The target is a DUF4440 domain-containing protein from Bacteroidota, and the sequence used here may be a single domain of it. Its binding site combines a tyrosine-rich patch of helices and strands with loops that carry prolines and polar side chains.

Target sequence: MIRGEVWKTVRGINRHWAVTEDMDSLALLLHPDMVMVSPDSKEPIRGRKQIVESYRGYARYAQTVSLVEREPSVQLYHNNKTAVVTYLYDLVIKVPSGETQQYSGRDMYTLIFEGGRWVAVAQHYSSLP

The binder was a nanobody of 118 residues, whose variable loops are called CDR1, CDR2 and CDR3.

Starting sequence: QVQLQESGGGLVQPGGSLRLSCAASGSTFSKFYFGWYRQVPGKERELVATITTSGGTSFADSARGRFTISRGNAKNTVYLQMNNLKPEDTAVYYCWSLHVESLFVHTWGQGTQVTVSS

The two are predicted to dock like this:
């Protein structure tokens, strides 16, 4: 039940930027001070506002053809108030030229339970070797 | 991180041509999508042209047939050739890049002014 709620929150984040492109709903699942660590960038993106804008920039450039999450793991800590989530992903996008691009990677989220809901406080993603 | 430097803007008469350059440094050029956006004061930046790592291109309707985009590996530079310029092409032009693996981290250049005026 609790692990299922955490996983549903992470899938909700992914649905909001990749499927519905609903940045207002996406923002509700992110902590104001969230950080996102991405490949080939020395500096993380800091803050909910900046992270939402990065997803908005993606949505303006690319169309998500498919996003598949595989092998999810949910670890609970601190009396079930902190969660670490990992999963593998396969992503297919379409860029403005009409070309499709395929990505396989891994994602880690840290979430806290606060104000009656799960919110993401950190994310790290990278490509599979 | 990639750093982008635009050049080639200026004043041109209607019907004229300009070639904008965007020099990329600080990372591996071949791992980036590139594009050009433009902005008039009080409006959001709008996409003008893009080029993929494989050389696939796209253009805004307002640019199609008049502009071309290319990438030169030898100079780590992206080019926008603008022909038959019109007053409505007046804007600040920004080079833009996106690392193909990060997808959510994008970089802008400083901008170069293009003015098309009689």
């Amino acid at each position: 039940m609790i692990r299922g709620e955490v996983w549903k929150t992470v899938r909700g984040i992914n649905r909001h930027w990749a499927v519905t492109e609903d940045m207002d709903s996406l923002a509700l699942l992110l902590h104001p001070d969230m950080v996102m660590v991405s490949p080939d960038s020395k500096e993380p993106i800091r803050g909910r506002k900046q992270i939402v804008e990065s997803y908005r920039g993606y949505a303006r450039y690319a169309q998500t053809v498919s996003l598949v999450e595989r092998e999810p793991s949910v670890q609970l800590y601190h009396n079930n108030k902190t969660a670490v989530v990992t999963y593998l992903y396969d992503l297919v996008i379409k860029v403005p030229s009409g070309e499709t691009q395929q990505y396989s990677g891994r994602d880690m989220y840290t979430l806290i339970f606060e104000g009656g809901r799960w919110v993401a406080v950190a994310q790290h993603y990278s490509s599979l070797p | 991180q990639v750093q982008l430097q635009e050049s080639g803007g200026g004043l041109v008469q209607p019907g004229g041509s300009l070639r904008l350059s965007c020099a990329a440094s600080g990372s591996t050029f071949s791992k980036f999508y590139f594009g050009w956006y433009r902005q008039v004061p009080g409006k959001e930046r709008e996409l003008v042209a893009t080029i993929t790592t494989s050389g696939g291109t796209s253009f805004a309707d307002s640019a199609r047939g008049r502009f071309t985009i290319s990438r030169g590996n030898a100079k780590n530079t992206v080019y926008l050739q603008m022909n038959n310029l019109k007053p409505e092409d007046t804007a600040v032009y920004y080079c833009w890049s996106l690392h193909v693996e990060s997808l959510f981290v994008h970089t802008w250049g400083q901008g170069t002014q293009v003015t098309v005026s009689s």

All structures and outcomes below are a model's predictions, plausible but untested by experiment. Numbering runs sequentially along each chain, with no antibody scheme.

At the start, CDR3 supplied much of the interface, with its F104 among the target's W17, Y55, Y58 and Y125, while CDR2 met the target's P96 and E99. Each mutant was made from the best binder so far, the current lead, and compared with it. Edits were carried forward only when a mutant took the lead.

## Mutant 1: position 58

Changing S to T at position 58 ranked worse. This CDR2 serine rested against the target's P96, and threonine reached the neighbouring S97 as well. The extra contact brought no benefit, perhaps because a branched side chain fitted awkwardly against that loop.

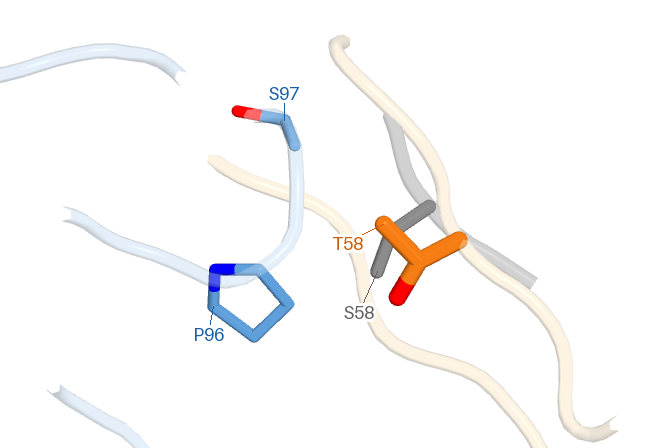
S to T at position 58, with the old side chain in gray, the new one in orange and target residues P96 and S97 in blue. In every panel, a dashed line is a polar contact in that particular model; some don't hold up in repeat predictions, and the text doesn't count them.

## Mutant 2: positions 99 and 102

H to S at position 99, together with S to G at position 102, ranked lower. In CDR3, the new S99 preserved histidine's hydrogen bond to the target's D40. G102 made backbone hydrogen bonds to the target's D40 and Y125 but lost serine's packing against P39. That loss, or glycine's flexibility, may have been the cost, although the edits were not separated.

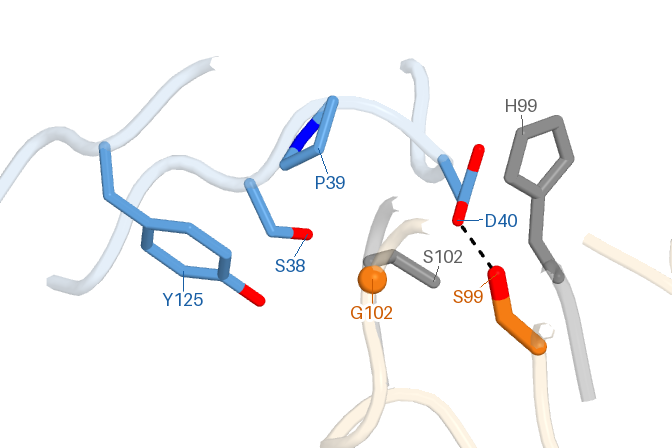
H to S at position 99 and S to G at position 102, beside target P39, D40 and Y125.

## Mutant 3: positions 102 and 104

Pairing S to N at position 102 with F to S at position 104 was predicted to be severely damaging. The model could no longer place the binder reliably. Previously, S102 had met the target's P39 and Y125, and F104 had nestled among its aromatic rings. A small polar serine would be a poor substitute there, but the larger asparagine could also have contributed.

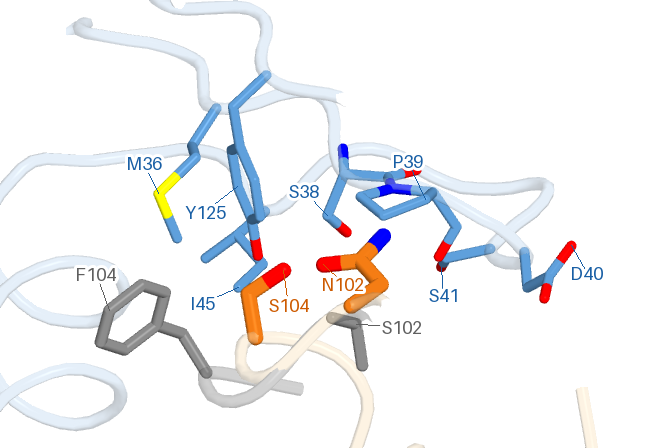
S to N at position 102 and F to S at position 104, overlaid on the earlier pose near target M36, P39 and Y125.

## Mutant 4: positions 58 and 101

With S to A at position 58 and E to R at position 101, the design ranked better and became the current lead. Alanine retained the contact with the target's P96. In CDR3, E101 had held a negative charge near the target's acidic D40, whereas arginine formed a salt bridge with it and a hydrogen bond to the target's S127. Relief of repulsion is a plausible explanation, though alanine may share the credit.

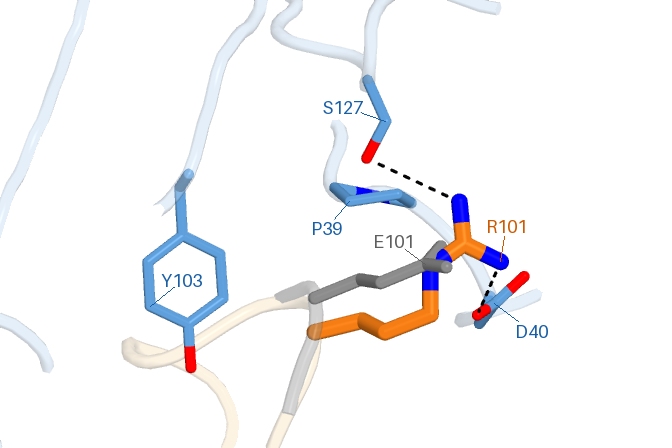
E to R at position 101, with target D40 and S127.

## Mutant 5: positions 102 and 106

Predicted affinity was lower after S to G at position 102 and H to Q at position 106. Glycine again kept the backbone bond to the target's Y125 and gave up P39. In CDR3, H106 had bonded to the backbone of the target's E53 and leaned on S54 and G57 in that helix, which glutamine only grazed. The binder's Q1 and V105 gained contacts with the target's S41, but its L103 parted from the target's I93.

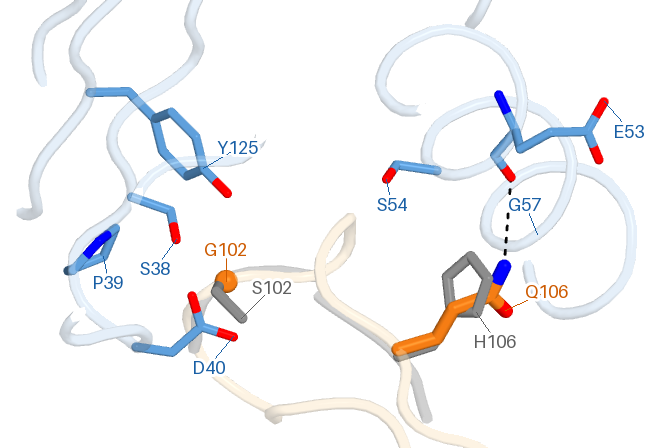
S to G at position 102 and H to Q at position 106, near target P39, E53, S54, G57 and Y125.

## Mutant 6: positions 33 and 50

Y to F at position 33 plus T to A at position 50 ranked about the same and was not kept. The CDR1 ring at 33 still lay against the target's Y61 and V95, and now also its Q101. In CDR2, residue 50 traded the target's Y61 for P96. Neither side-chain hydroxyl appeared essential in this setting.

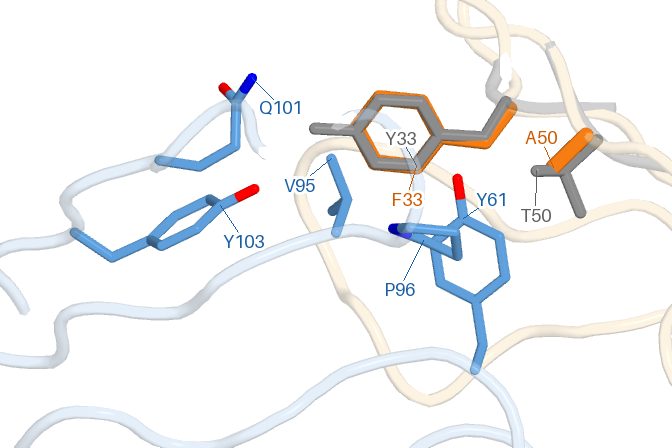
Y to F at position 33 and T to A at position 50, with target Y61, V95, P96 and Q101.

## Mutant 7: position 101

R to T at position 101 was predicted to be tolerated, ranking about level with the current lead, which kept its arginine. Threonine replaced the salt bridge to the target's D40 with a hydrogen bond and lost the bond to its S127. This suggests that a positive charge was optional as long as D40 had a compatible polar partner.

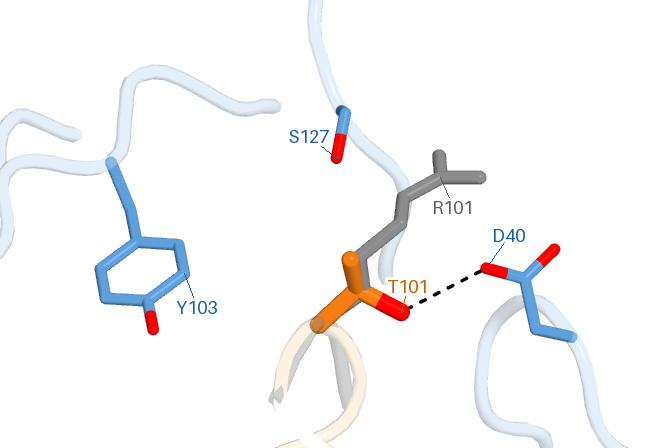
R to T at position 101, beside target D40, Y103 and S127.

## Mutant 8: position 58

The single edit A to I at position 58 ranked far worse. Alanine had sat against the target's P96, but isoleucine left the complex without a dependable predicted arrangement. Taken with the earlier threonine result, this points to little room for bulk or branching here.

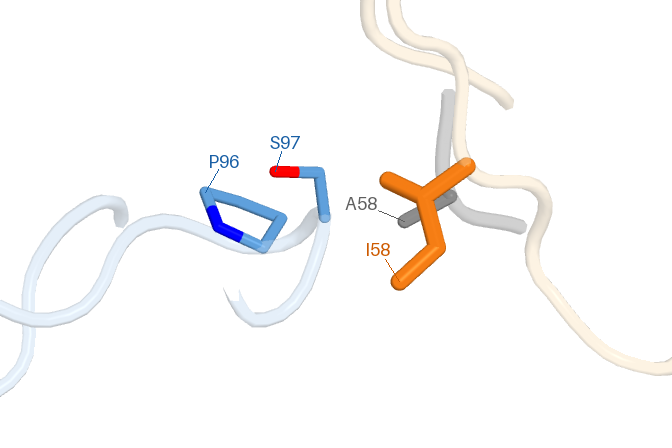
A to I at position 58, next to target P96 and S97.

## Mutant 9: position 56

Changing G to S at position 56 ranked lower. This CDR2 glycine had only brushed the target's S97 and E99. Serine gained a hydrogen bond to E99, while the binder's T52 lost both its bond and its packing there. The new interaction seems to have displaced a more useful one.

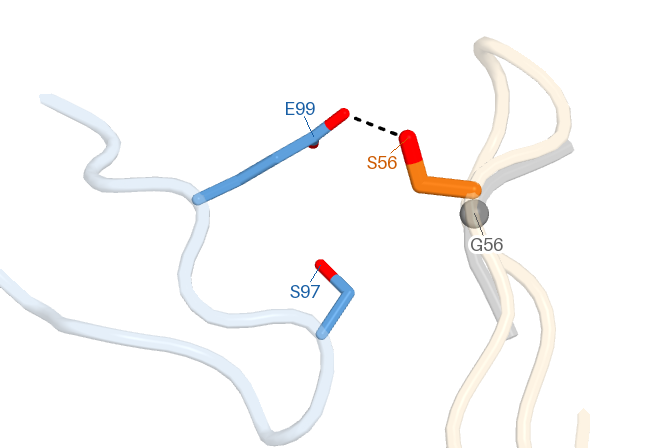
G to S at position 56, with target S97 and E99.

## Mutant 10: positions 54 and 103

Predicted affinity was far lower with S to R at position 54 and L to T at position 103, and no trustworthy binding geometry emerged. The binder's S54, in CDR2, had bonded to the target's E99, and L103 had filled space among the target's Y58, I93 and Y103. Threonine offers less hydrophobic surface, and arginine may have been too long despite its complementary charge. Either could be responsible.

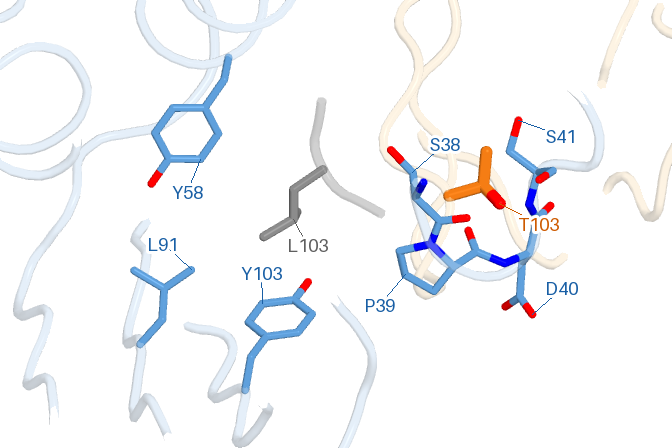
L to T at position 103, superimposed on the earlier pose near target Y58, L91 and Y103.

## Mutant 11: positions 58 and 106

A to D at position 58, combined with H to F at position 106, ranked much worse. Aspartate stayed against the target's P96, putting a charge beside a nonpolar ring. Phenylalanine met the target's G57, Y58 and Y61 but lacked histidine's bond to the E53 backbone. Although the binder's Y33 and S102 gained hydrogen bonds, its T50 and T52 lost hold of the target's Y61 and E99, respectively, suggesting that CDR2 had shifted.

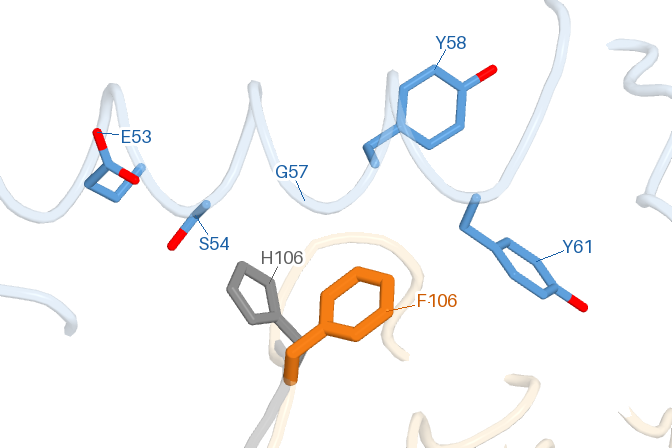
H to F at position 106, alongside target E53, G57, Y58 and Y61.

## Mutant 12: positions 99 and 106

H to S at position 99 and H to N at position 106 ranked higher, and both entered the current lead. S99 had no consistent target contact, where histidine had touched D40. N106 bonded to the backbone of the target's S54 instead of E53. The binder's R101 also lost its bond to the target's S127, and F104 its packing on the target's S54. Asparagine may suit the helix better, but these contacts do not readily explain the gain.

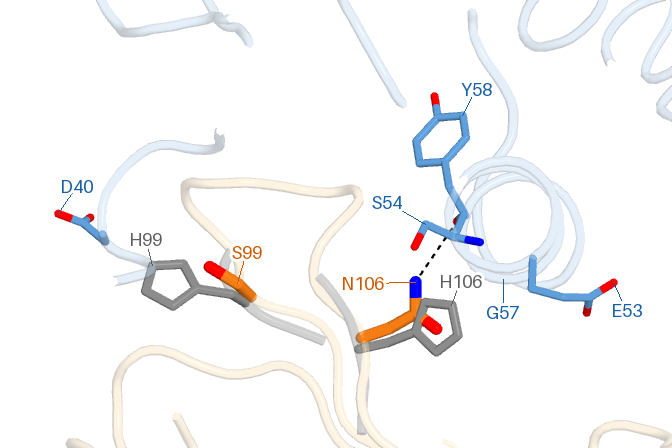
H to S at position 99 and H to N at position 106, with target D40, E53, S54 and G57.

## Mutant 13: positions 58 and 101

The mutant carrying A to V at position 58 and R to V at position 101 ranked worse. V58 spread across the target's P96 and S97, as threonine had. V101 lay against the target's P39 and D40 but could offer the acid neither a salt bridge nor a side-chain hydrogen bond. Both were plausible liabilities.

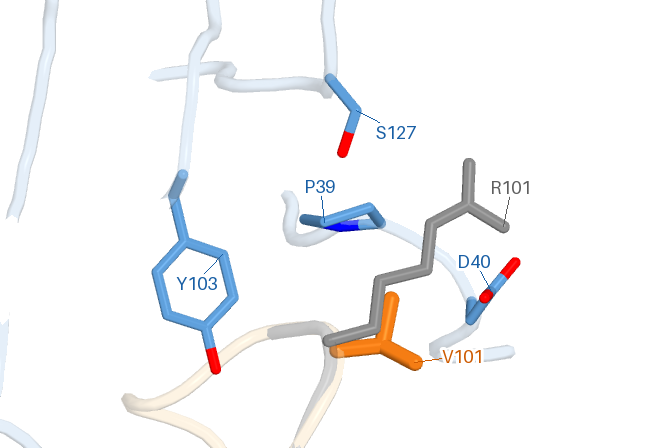
R to V at position 101, near target P39 and D40.

## Mutant 14: position 98

L to M at position 98 was predicted to be advantageous and joined the current lead. This CDR3 leucine had touched the target's Y61, while methionine reached its Y58 too. The longer, unbranched chain probably adapted better to the aromatic rings. Elsewhere, the binder's L47 settled against the target's P96, and N106 against the target's G57.

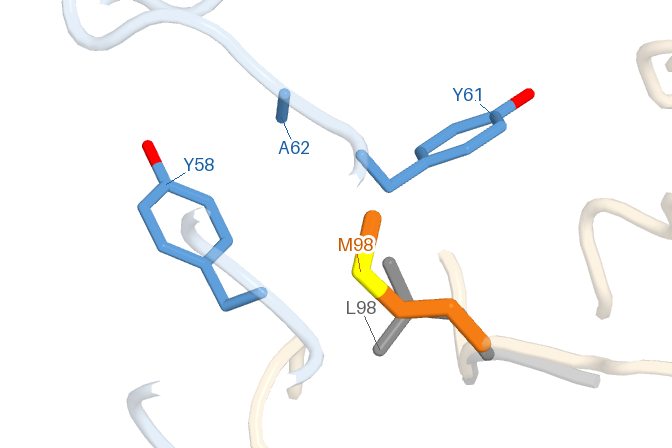
L to M at position 98, beside target Y58, Y61 and A62.

## Mutant 15: positions 50 and 105

Together, T to F at position 50 and V to E at position 105 ranked far lower. Phenylalanine added contact with the target's V95 but sacrificed threonine's hydrogen bond to Y61. In CDR3, glutamate bonded to the target's S41, which valine had scarcely reached. The binder's L103 gained a backbone bond, yet its W96, M98 and S99 lost contacts with the target's G57, Y58 and D40, respectively. Accommodating the new side chains may have unsettled CDR3.

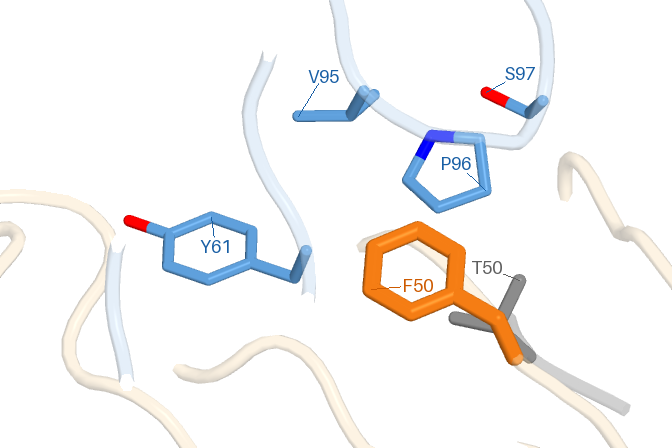
T to F at position 50, with target Y61, V95 and P96.

## Mutant 16: position 102

S to T at position 102 was predicted to be strongly damaging. Threonine kept the backbone bond to the target's Y125, but its packing moved from the target's P39 and Y125 to P39 and D40. The binder's S99 lost its bond to D40, and N106 left the target's G57. An added methyl group was apparently enough to disturb a tightly fitted loop.

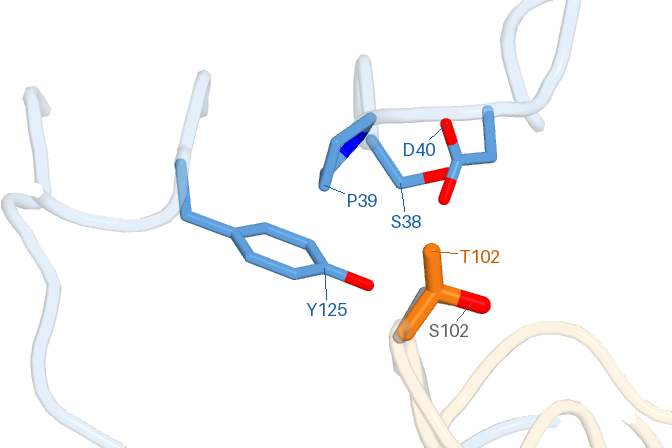
S to T at position 102, among target S38, P39, D40 and Y125.

## Mutant 17: positions 52 and 104

T to K at position 52 with F to I at position 104 ranked far worse, leaving the binder's placement uncertain. T52 had bonded to the target's E99, and F104 had occupied the target's aromatic cluster. Isoleucine is hydrophobic but lacks a broad, flat ring, and lysine may have overshot the acid. Their separate effects remain unknown.

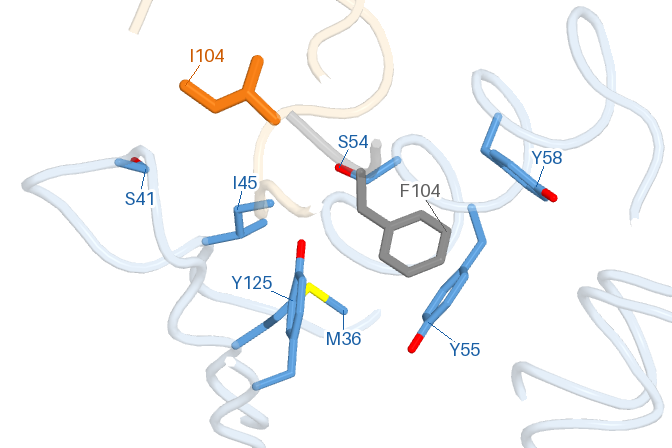
F to I at position 104, laid over the earlier pose near target Y55, Y58 and Y125.

## Mutant 18: positions 101 and 106

R to D at position 101 and N to Q at position 106 gave lower predicted affinity. Glutamine preserved asparagine's contacts with the target's S54 and G57, whereas aspartate replaced the salt bridge to the target's D40 with a like charge. The binder's L47 and T50 also lost contacts around the target's P96 and Y61. Repulsion is the likelier cause, though aspartate was not tested alone.

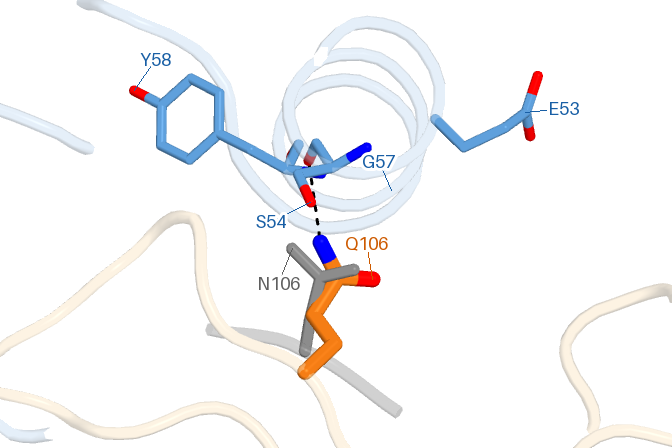
N to Q at position 106, beside target E53, S54, G57 and Y58.

## What this target wants

Mutant 14 was the best design overall and ranked far better than the start. It carried S to A at position 58, L to M at position 98, H to S at position 99, E to R at position 101 and H to N at position 106.

Final sequence: QVQLQESGGGLVQPGGSLRLSCAASGSTFSKFYFGWYRQVPGKERELVATITTSGGTAFADSARGRFTISRGNAKNTVYLQMNNLKPEDTAVYYCWSMSVRSLFVNTWGQGTQVTVSS

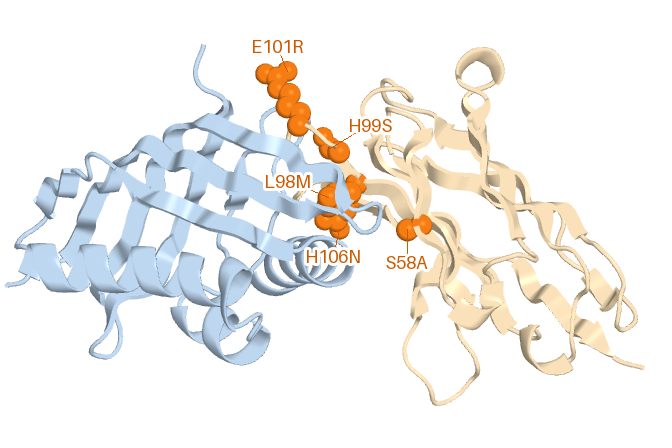
The final complex, with the target in pale blue, the binder in pale orange and side chains that differ from the start as orange spheres.

The predictions favor a CDR3 that covers the target's aromatic patch with well-fitted hydrophobic side chains. The binder's F104 met the target's W17, Y55, Y58 and Y125, with L103 alongside and M98 spanning the target's Y58 and Y61. Only methionine's benefit was isolated, since the damaging replacements at 103 and 104 always came with another edit.

Around that core, they favor serine at binder position 102, arginine or threonine at 101 facing the target's D40, and asparagine at 106 together with serine at 99. In CDR2, they favor a small residue such as alanine at 58, glycine at 56, and the short hydrogen-bonding T52 and S54 opposite the target's E99.

The predictions argue against an acid at binder position 101, branching at 58 or 102 and, less certainly, a bulky ring at 50 or smaller side chains at 103 and 104. New contacts often accompanied a lower rank when existing ones were lost, so each is best judged by what happens to the rest of the interface.